# Fitting a nanobody to a nuclear pore complex subunit

The target, a nuclear pore complex subunit from Bacteroidota (possibly one domain of it): MKDFVLEKTVKTPYVNCDSKSGVIKIIGRSIPENPEEFYLSIFDWIDKYFENPQKETTVNVQLEYINSGSSKFIMELFQRLQDYHDKGFLSKINWYYEEDDEAVLELGKHYQSMINIPFKLIEIY

The starting nanobody: QVQLVESGGGSVQPGESLRLSCQASGRFSDFLYTAWYRQAPGKQRELVARIMFFNRTTYGDSAWGRFTISRDNTRNTVYLQMTSLNVEDTAVYYCNGFLFEGDTPISPPTYWGRGTQVTVSS

In silico complex, binder last:
């Protein structure tokens, strides 16, 4: 299984999908001009990874800036993880937010309320 | 500003069907989800159904097997098809939507319509 790495840009986050550790990281800003193209590549990797996953998969999300186009795809990402979790392929989500970022915190709370996977809201200083 | 306007409420007899509509004034394709809630006299507001942008649905216990939520992006509209209605379905039905705006620090990401009355009586 190949690892999947996308370097951070001004409009897109750093992405690191590590099949050996079962750790997925999405870090930075998410305002891609084509969010479907960007996130579908991540979905394709995830679906292939879950053919033979690690015992537990950890998804770390630290987004300082998210537009409405991205927010829909991030929700679909979490719902795909939930589908696999419901089949016994355990996953957990860590949602990081900066202390005074009410918008990112509130978005995280909404995601948490709609997802049955362990979902932590983690403040960073 | 985004407005949500419900329609299709009315009076029906038990066993009949009714279709509610909720039209958004704009930006409907930007919503993370849209939902129907209801509030009967003397009761708390409860989730009836929710539909995500990618058409994943969630139904409240009261709606199970009888109601269907759907979307029409060309009309900026969410529907609630209600079948096998009974007296306990009498309530005001509210359209609800969530739209996230990136760096808006106090964004009220939730929009509510004014509601439409559904009355089921023989």
């Amino acid at each position: 299984m190949k690892d999947f790495v996308l370097e951070k840009t001004v409009k897109t986050p750093y992405v690191n999908c590590d099949s050996k550790s079962g750790v997925i990281k999405i870090i930075g800003r998410s305002i891609p001009e084509n969010p479907e193209e960007f996130y579908l590549s991540i979905f394709d990797w995830i679906d292939k990874y879950f053919e033979n996953p690690q015992k537990e998969t950890t998804v770390n999300v630290q987004l300082e800036y998210i537009n409405s186009g991205s927010s829909k795809f991030i929700m679909e990402l979490f719902q795909r993880l939930q589908d696999y979790h419901d089949k016994g392929f355990l996953s957990k989500i860590n949602w990081y937010y900066e202390e005074d970022d009410e918008a990112v915190l509130e978005l995280g709370k909404h995601y948490q309320s709609m997802i049955n996977i362990p979902f932590k809201l983690i403040e960073i200083y | 500003q985004v407005q949500l306007v419900e329609s299709g409420g009315g009076s029906v007899q038990p066993g009949e069907s009714l279709r509610l509509s909720c039209q958004a004034s704009g930006r409907f394709s930007d919503f993370l989800y849209t939902a129907w809630y209801r509030q009967a006299p003397g009761k708390q507001r409860e989730l009836v159904a929710r539909i995500m942008f990618f058409n994943r649905t969630t139904y409240g216990d009261s709606a199970w097997g009888r109601f269907t939520i759907s979307r029409d992006n060309t009309r900026n509209t969410v529907y609630l098809q209600m079948t096998s209605l009974n007296v306990e379905d009498t309530a005001v039905y509210y359209c609800n939507g969530f739209l996230f705006e990136g760096d808006t620090p106090i964004s009220p990401p939730t929009y509510w319509g004014r509601g439409t009355q559904v009355t089921v009586s023989s």

The site is mostly helical. The binder's CDR1 loop meets target Lys72, Met75 and His110; CDR2 covers target Phe73, Glu76, Asp83 and Met114; and CDR3 reaches target Leu107 and the loop at Ile66. Numbering is sequential along each chain, and every mutation is in the binder. All structures and binding effects here are computed, not measured.

Each design is compared with its parent, the best design so far.

## The loops around target Lys72 and Met75

What happens when the starting nanobody takes Leu32Glu in CDR1 and Pro105Arg in CDR3?

Result: computed binding goes up, and both mutations are kept. Like leucine, Glu32 lies against target Lys72 and Met75, but it trades target Tyr111 for a hydrogen bond to His110. Pro105 only grazes target Ala103, and Arg105 finds no lasting partner. The hydrogen bond is a plausible cause, though neither mutation is tested alone.

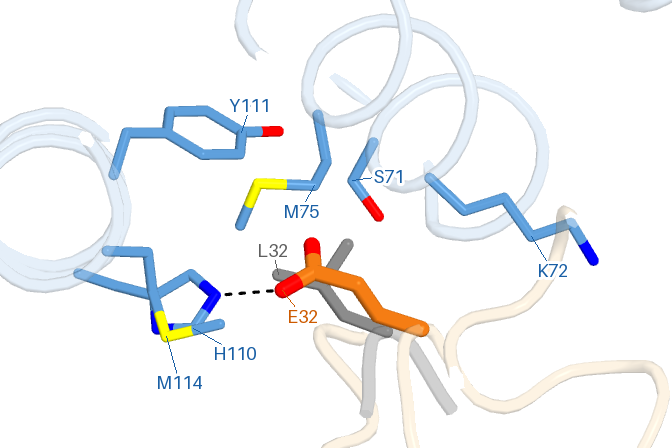
Leu32Glu beside target Lys72, Met75 and His110, with the old side chain gray, the new one orange and the target blue. Only one of the repeated predictions is pictured each time, with dashes for its possible hydrogen bonds; the description keeps to bonds found in a majority of the models.

How does Phe53Trp fare together with Phe100Leu?

Result: a large predicted loss, so the parent stays. Trp53 remains against target Lys72 and Phe73 and adds a hydrogen bond to the Lys72 backbone. Where Phe100 rests on target Ile66, Ser71 and Leu107, leucine merely brushes Ser68 and Ser71, perhaps too small to span that surface. Binder Arg56 also loses its salt bridge to target Glu76.

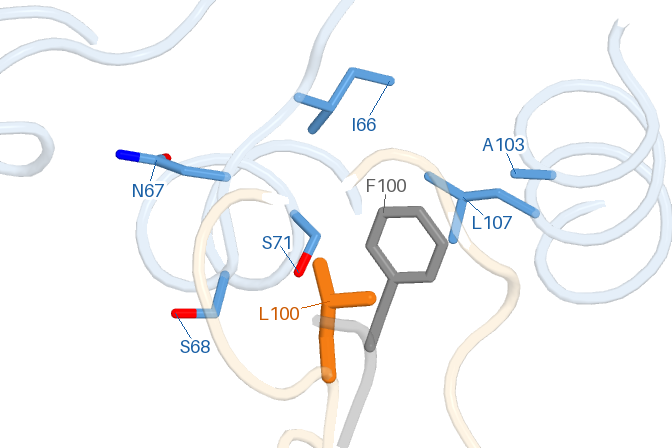
Phe100Leu near target Ile66, Ser71 and Leu107.

What about Met52Trp in CDR2 with Thr104Ile in CDR3?

Result: this design is superior by the score and becomes the parent. Position 52 shifts from target Met75 and Met114 to Gln79, while Ile104 reaches target Glu106, where threonine has no stable contact. Both side chains offer more nonpolar surface, and either could supply the gain.

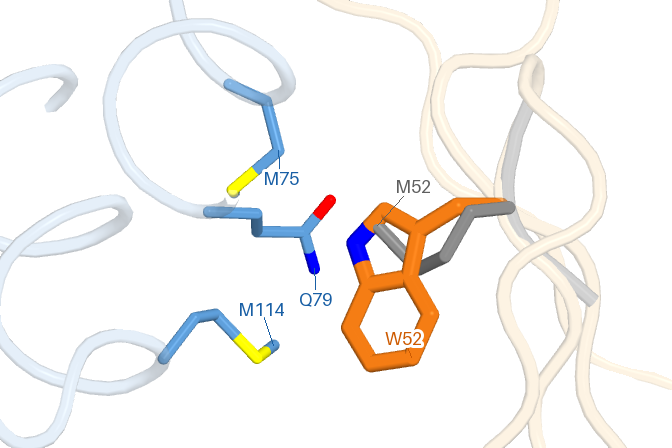
Met52Trp with target Met75, Gln79 and Met114.

## The edges of CDR3 and CDR1

Suppose CDR3 gives up two acids, through Glu101Ser and Asp103Phe?

Result: computed binding goes down, and neither is kept. Both acids only skim the target, as does Ser101. Phe103 finds target Ile31, but binder Glu32 loses target Lys72 and Met75, and binder Phe100 slips from target Ile66 to Ser68. The new contact may come at the expense of established ones.

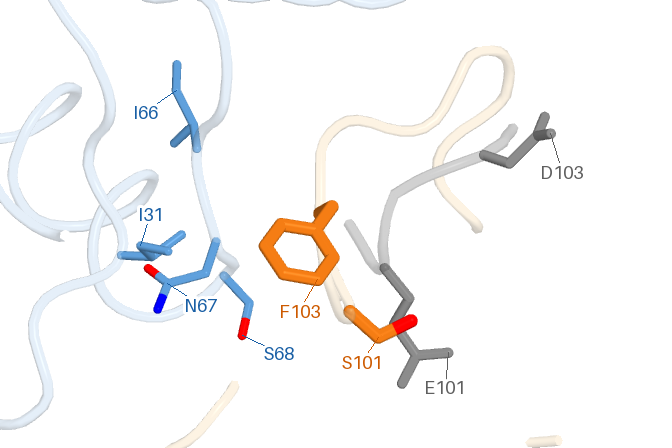
Asp103Phe and Glu101Ser near target Ile31 and Ser68, with the old binder laid onto the new pose.

Where do the conservative mutations Phe31Tyr and Leu99Ile lead?

Result: the design is predicted to bind more weakly and is set aside. Either ring at 31 just grazes target Lys72, and Ile99 loses leucine's faint touch on target Ser68. The cost may be indirect: although binder Arg105 gains contacts, Glu32 leaves target Lys72 and Phe100 leaves target Ile66.

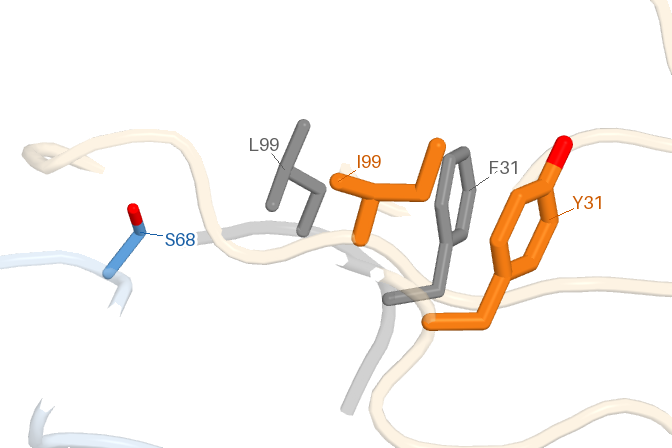
Phe31Tyr and Leu99Ile with target Ser68.

## CDR2 and CDR3 across the helices

What follows from Phe31Met plus Arg56Tyr?

Result: the calculation strongly disfavors the pair, and the parent stands. In the parent, Phe31 hardly meets the target, whereas Arg56 forms salt bridges with target Glu76 and Asp83. Neutral tyrosine cannot replace that charge pairing, a likely explanation, although the variant has no reliable pose to inspect.

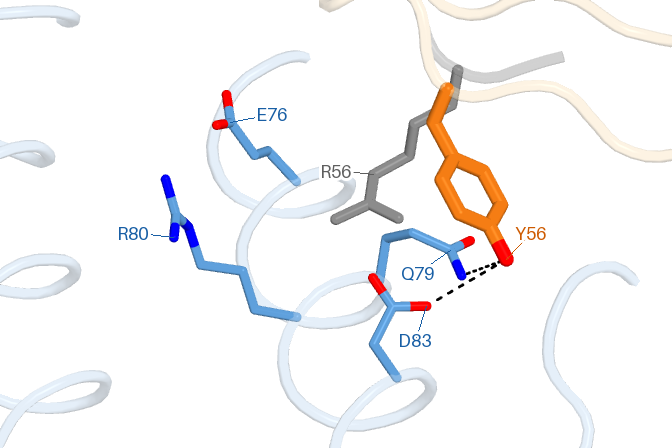
Arg56Tyr with target Glu76, Gln79 and Asp83.

And if Asp30Gln accompanies Phe54Asp?

Result: computed binding drops sharply, and both are discarded. The model cannot place this variant with confidence. In the parent, Asp30 is peripheral, while Phe54 lies against target Phe73 and Glu76. Aspartate at 54 would remove aromatic packing and put a negative charge near another.

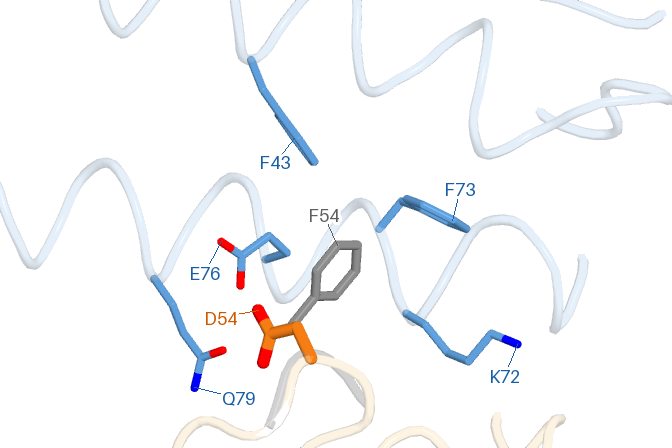
Phe54Asp near target Phe73 and Glu76, with the variant laid onto the earlier design's pose.

How does the parent respond to Arg50Asn and Gly102Asn?

Result: the design is far inferior by the score and is dropped. The shorter Asn50 loses arginine's contact with target Met114. Gly102 skims target Ile66 and Ala103, while asparagine skims Ser68. Binder Phe100 also loses target Ile66, and Ile104 loses target Glu106, suggesting that CDR3 may rely on glycine's backbone freedom.

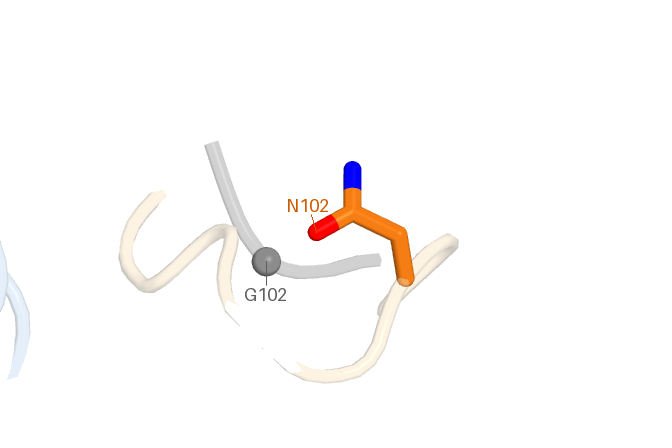
Gly102Asn, with the old binder laid onto the new pose.

What would you expect from Arg27Met with Phe98Val?

Result: a large predicted loss leaves the parent in place. Arg27 has no persistent target contact, but Phe98 rests against target His110, which a short, branched valine might not reach. Without a trustworthy pose for the variant, this remains an inference.

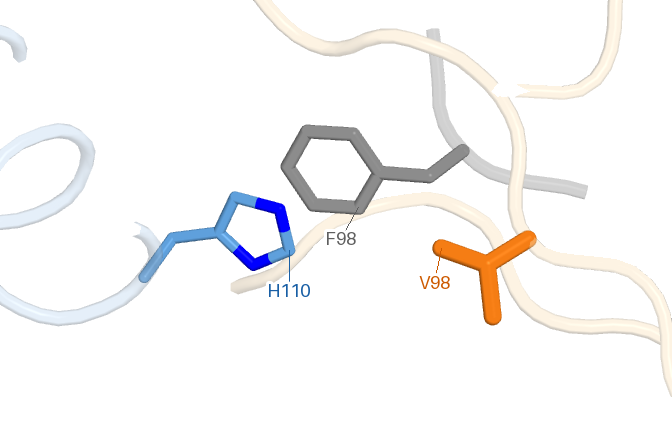
Phe98Val beside target His110.

What do Phe53Leu and Ile104Met do together?

Result: the design is predicted to bind more tightly and becomes the parent. Leu53 preserves the contacts with target Lys72 and Phe73, so a ring seems unnecessary there. Met104 keeps target Glu106 and adds Leu107 and His110, plausibly because its longer, flexible chain can follow the helix. Binder Phe54 also gains target Leu40, and Arg105 gains target Glu106. The credit cannot be divided between the mutations.

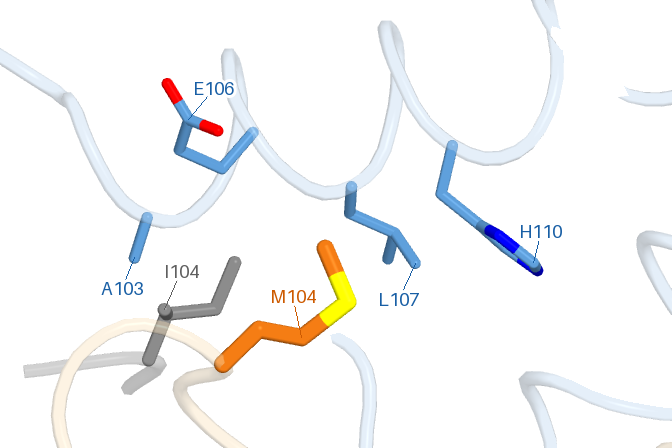
Ile104Met with target Glu106, Leu107 and His110.

## The aromatic contacts

What comes of pairing Phe54Tyr with Phe98Leu?

Result: computed binding goes far down, and neither carries forward. Phe54 sits among target Leu40, Phe43, Phe73 and Glu76. Tyrosine keeps Glu76 and hydrogen-bonds to target Glu36 but leaves the hydrophobic residues, which may suit its hydroxyl poorly. Leu98, meanwhile, scarcely reaches target His110, the partner of the original ring.

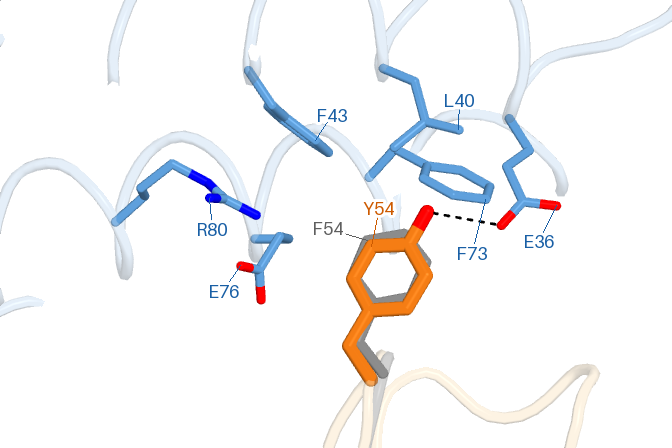
Phe54Tyr among target Glu36, Leu40, Phe43 and Phe73.

How do two serines, Phe100Ser and Asp103Ser, perform?

Result: they are strongly disfavored by the calculation, so the parent remains. Ser100 hydrogen-bonds to target Ser71, and position 103, previously almost free, makes a backbone hydrogen bond with target Ile66. These bonds apparently cannot repay the loss of the ring's packing across target Asn67, Ser68, Ser71 and Leu107.

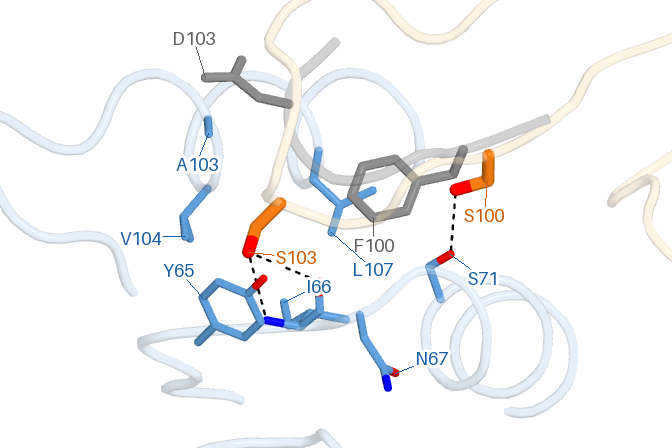
Phe100Ser and Asp103Ser with target Ile66, Ser71 and Leu107.

What if Phe100Leu is instead combined with Glu32Asn?

Result: predicted binding is much weaker, and the pair is dropped. Asn32 keeps target Lys72 and hydrogen-bonds to Ser71, but gives up Met75 and His110. Leu100 holds only target Ser68, and binder Met104 loses target Glu106 and His110. Every smaller residue tried at 100 accompanies a large loss, though always alongside another mutation.

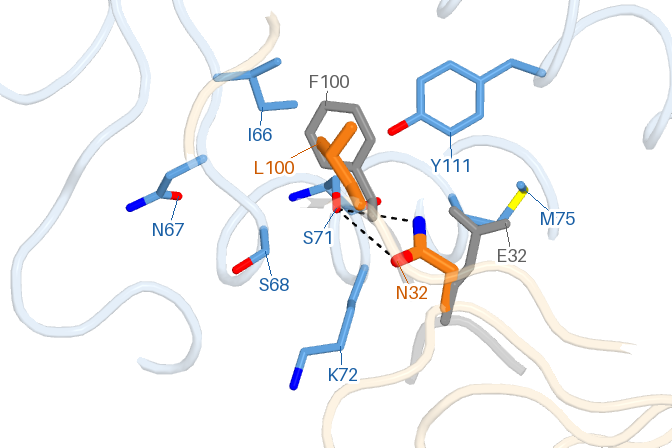
Glu32Asn and Phe100Leu near target Ser68, Ser71, Lys72 and Met75.

## Along the helix at target Lys72 and Phe73

What is the effect of Arg50Gly with Leu53Pro?

Result: a large predicted loss, and the parent is retained. No dependable pose emerges. Glycine removes the side chain that meets target Met114, while proline constrains the backbone where leucine meets target Lys72 and Phe73. Either could distort CDR2.

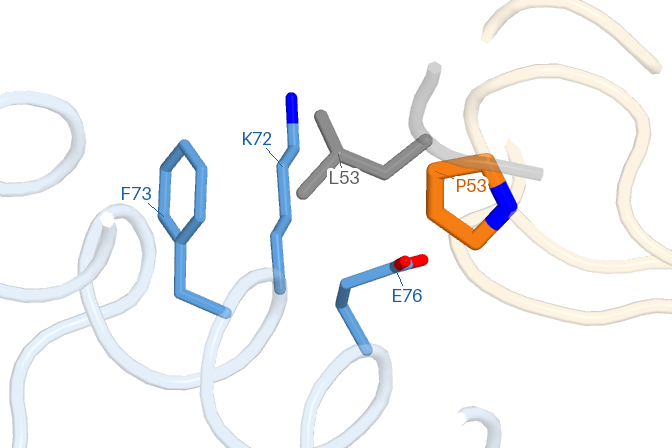
Leu53Pro with target Lys72, Phe73 and Glu76.

Suppose two charged residues turn hydrophobic, through Glu32Trp and Arg56Leu?

Result: the design is far inferior by the score and is not kept. Its placement is uncertain, so only the parent's contacts offer clues. Tryptophan may crowd the space where Glu32 bonds to target His110, and leucine cannot form arginine's salt bridges to target Glu76 and Asp83.

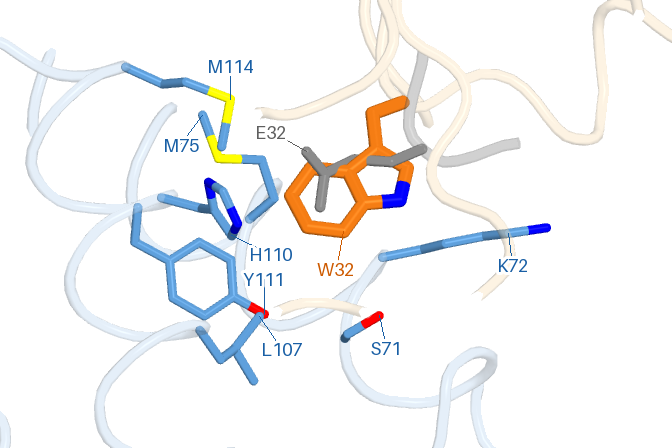
Glu32Trp among target Lys72, Met75 and His110.

How do Leu53Ile and Asp103Asn compare with the parent?

Result: computed binding is essentially unchanged, and the parent stays. Ile53 keeps target Lys72 and Phe73 and adds Glu76, while Asn103, like aspartate, only brushes target Ala103. Binder Met104 loses target Glu106. Both mutations seem tolerated, though opposing effects could cancel.

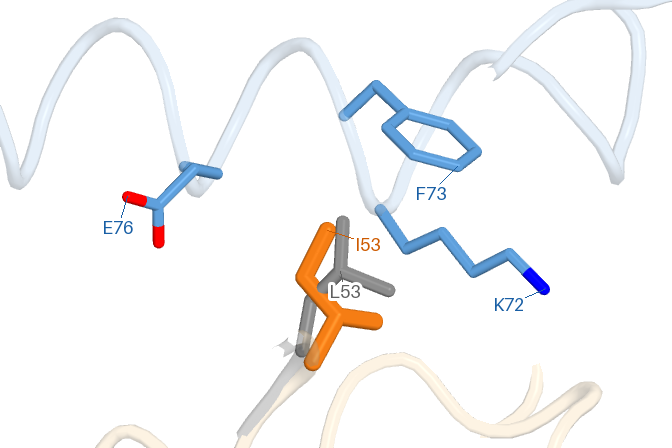
Leu53Ile with target Lys72, Phe73 and Glu76.

## The whole interface

The best design carries Leu32Glu, Met52Trp, Phe53Leu, Thr104Met (by way of isoleucine) and Pro105Arg. It is predicted to bind far more tightly than the start, with a confidently modelled interface.

Its sequence: QVQLVESGGGSVQPGESLRLSCQASGRFSDFEYTAWYRQAPGKQRELVARIWLFNRTTYGDSAWGRFTISRDNTRNTVYLQMTSLNVEDTAVYYCNGFLFEGDMRISPPTYWGRGTQVTVSS

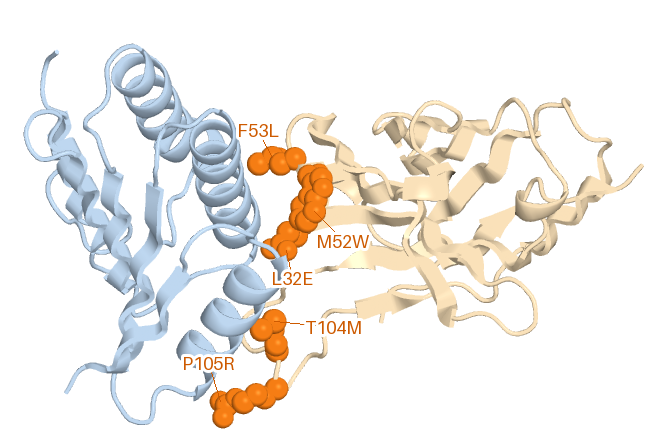
The final complex, with the target pale blue, the binder pale orange and side chains that differ from the start as orange spheres.

So what does this target want? The predictions favor phenylalanine at binder position 54 for the target's Leu40, Phe43 and Phe73 patch, at 98 for target His110, and at 100 for the surface around target Ser71 and Leu107. They also favor matched polar partners: binder Arg56 for target Glu76 and Asp83, and Glu32 for target His110.

Around these, the best model places Trp52 on target Met75, Gln79 and Met114, Arg50 on target Met114, and Arg105 in a salt bridge with target Glu102. A medium aliphatic side chain suffices at binder position 53, and a long, flexible one suits 104.

The predictions argue against shrinking those phenylalanines, trading their packing for hydrogen bonds, removing the charge at 56, or changing backbone freedom at 50, 53 and 102. Because the mutations come in pairs, each preference is an inference, firmest where different designs agree.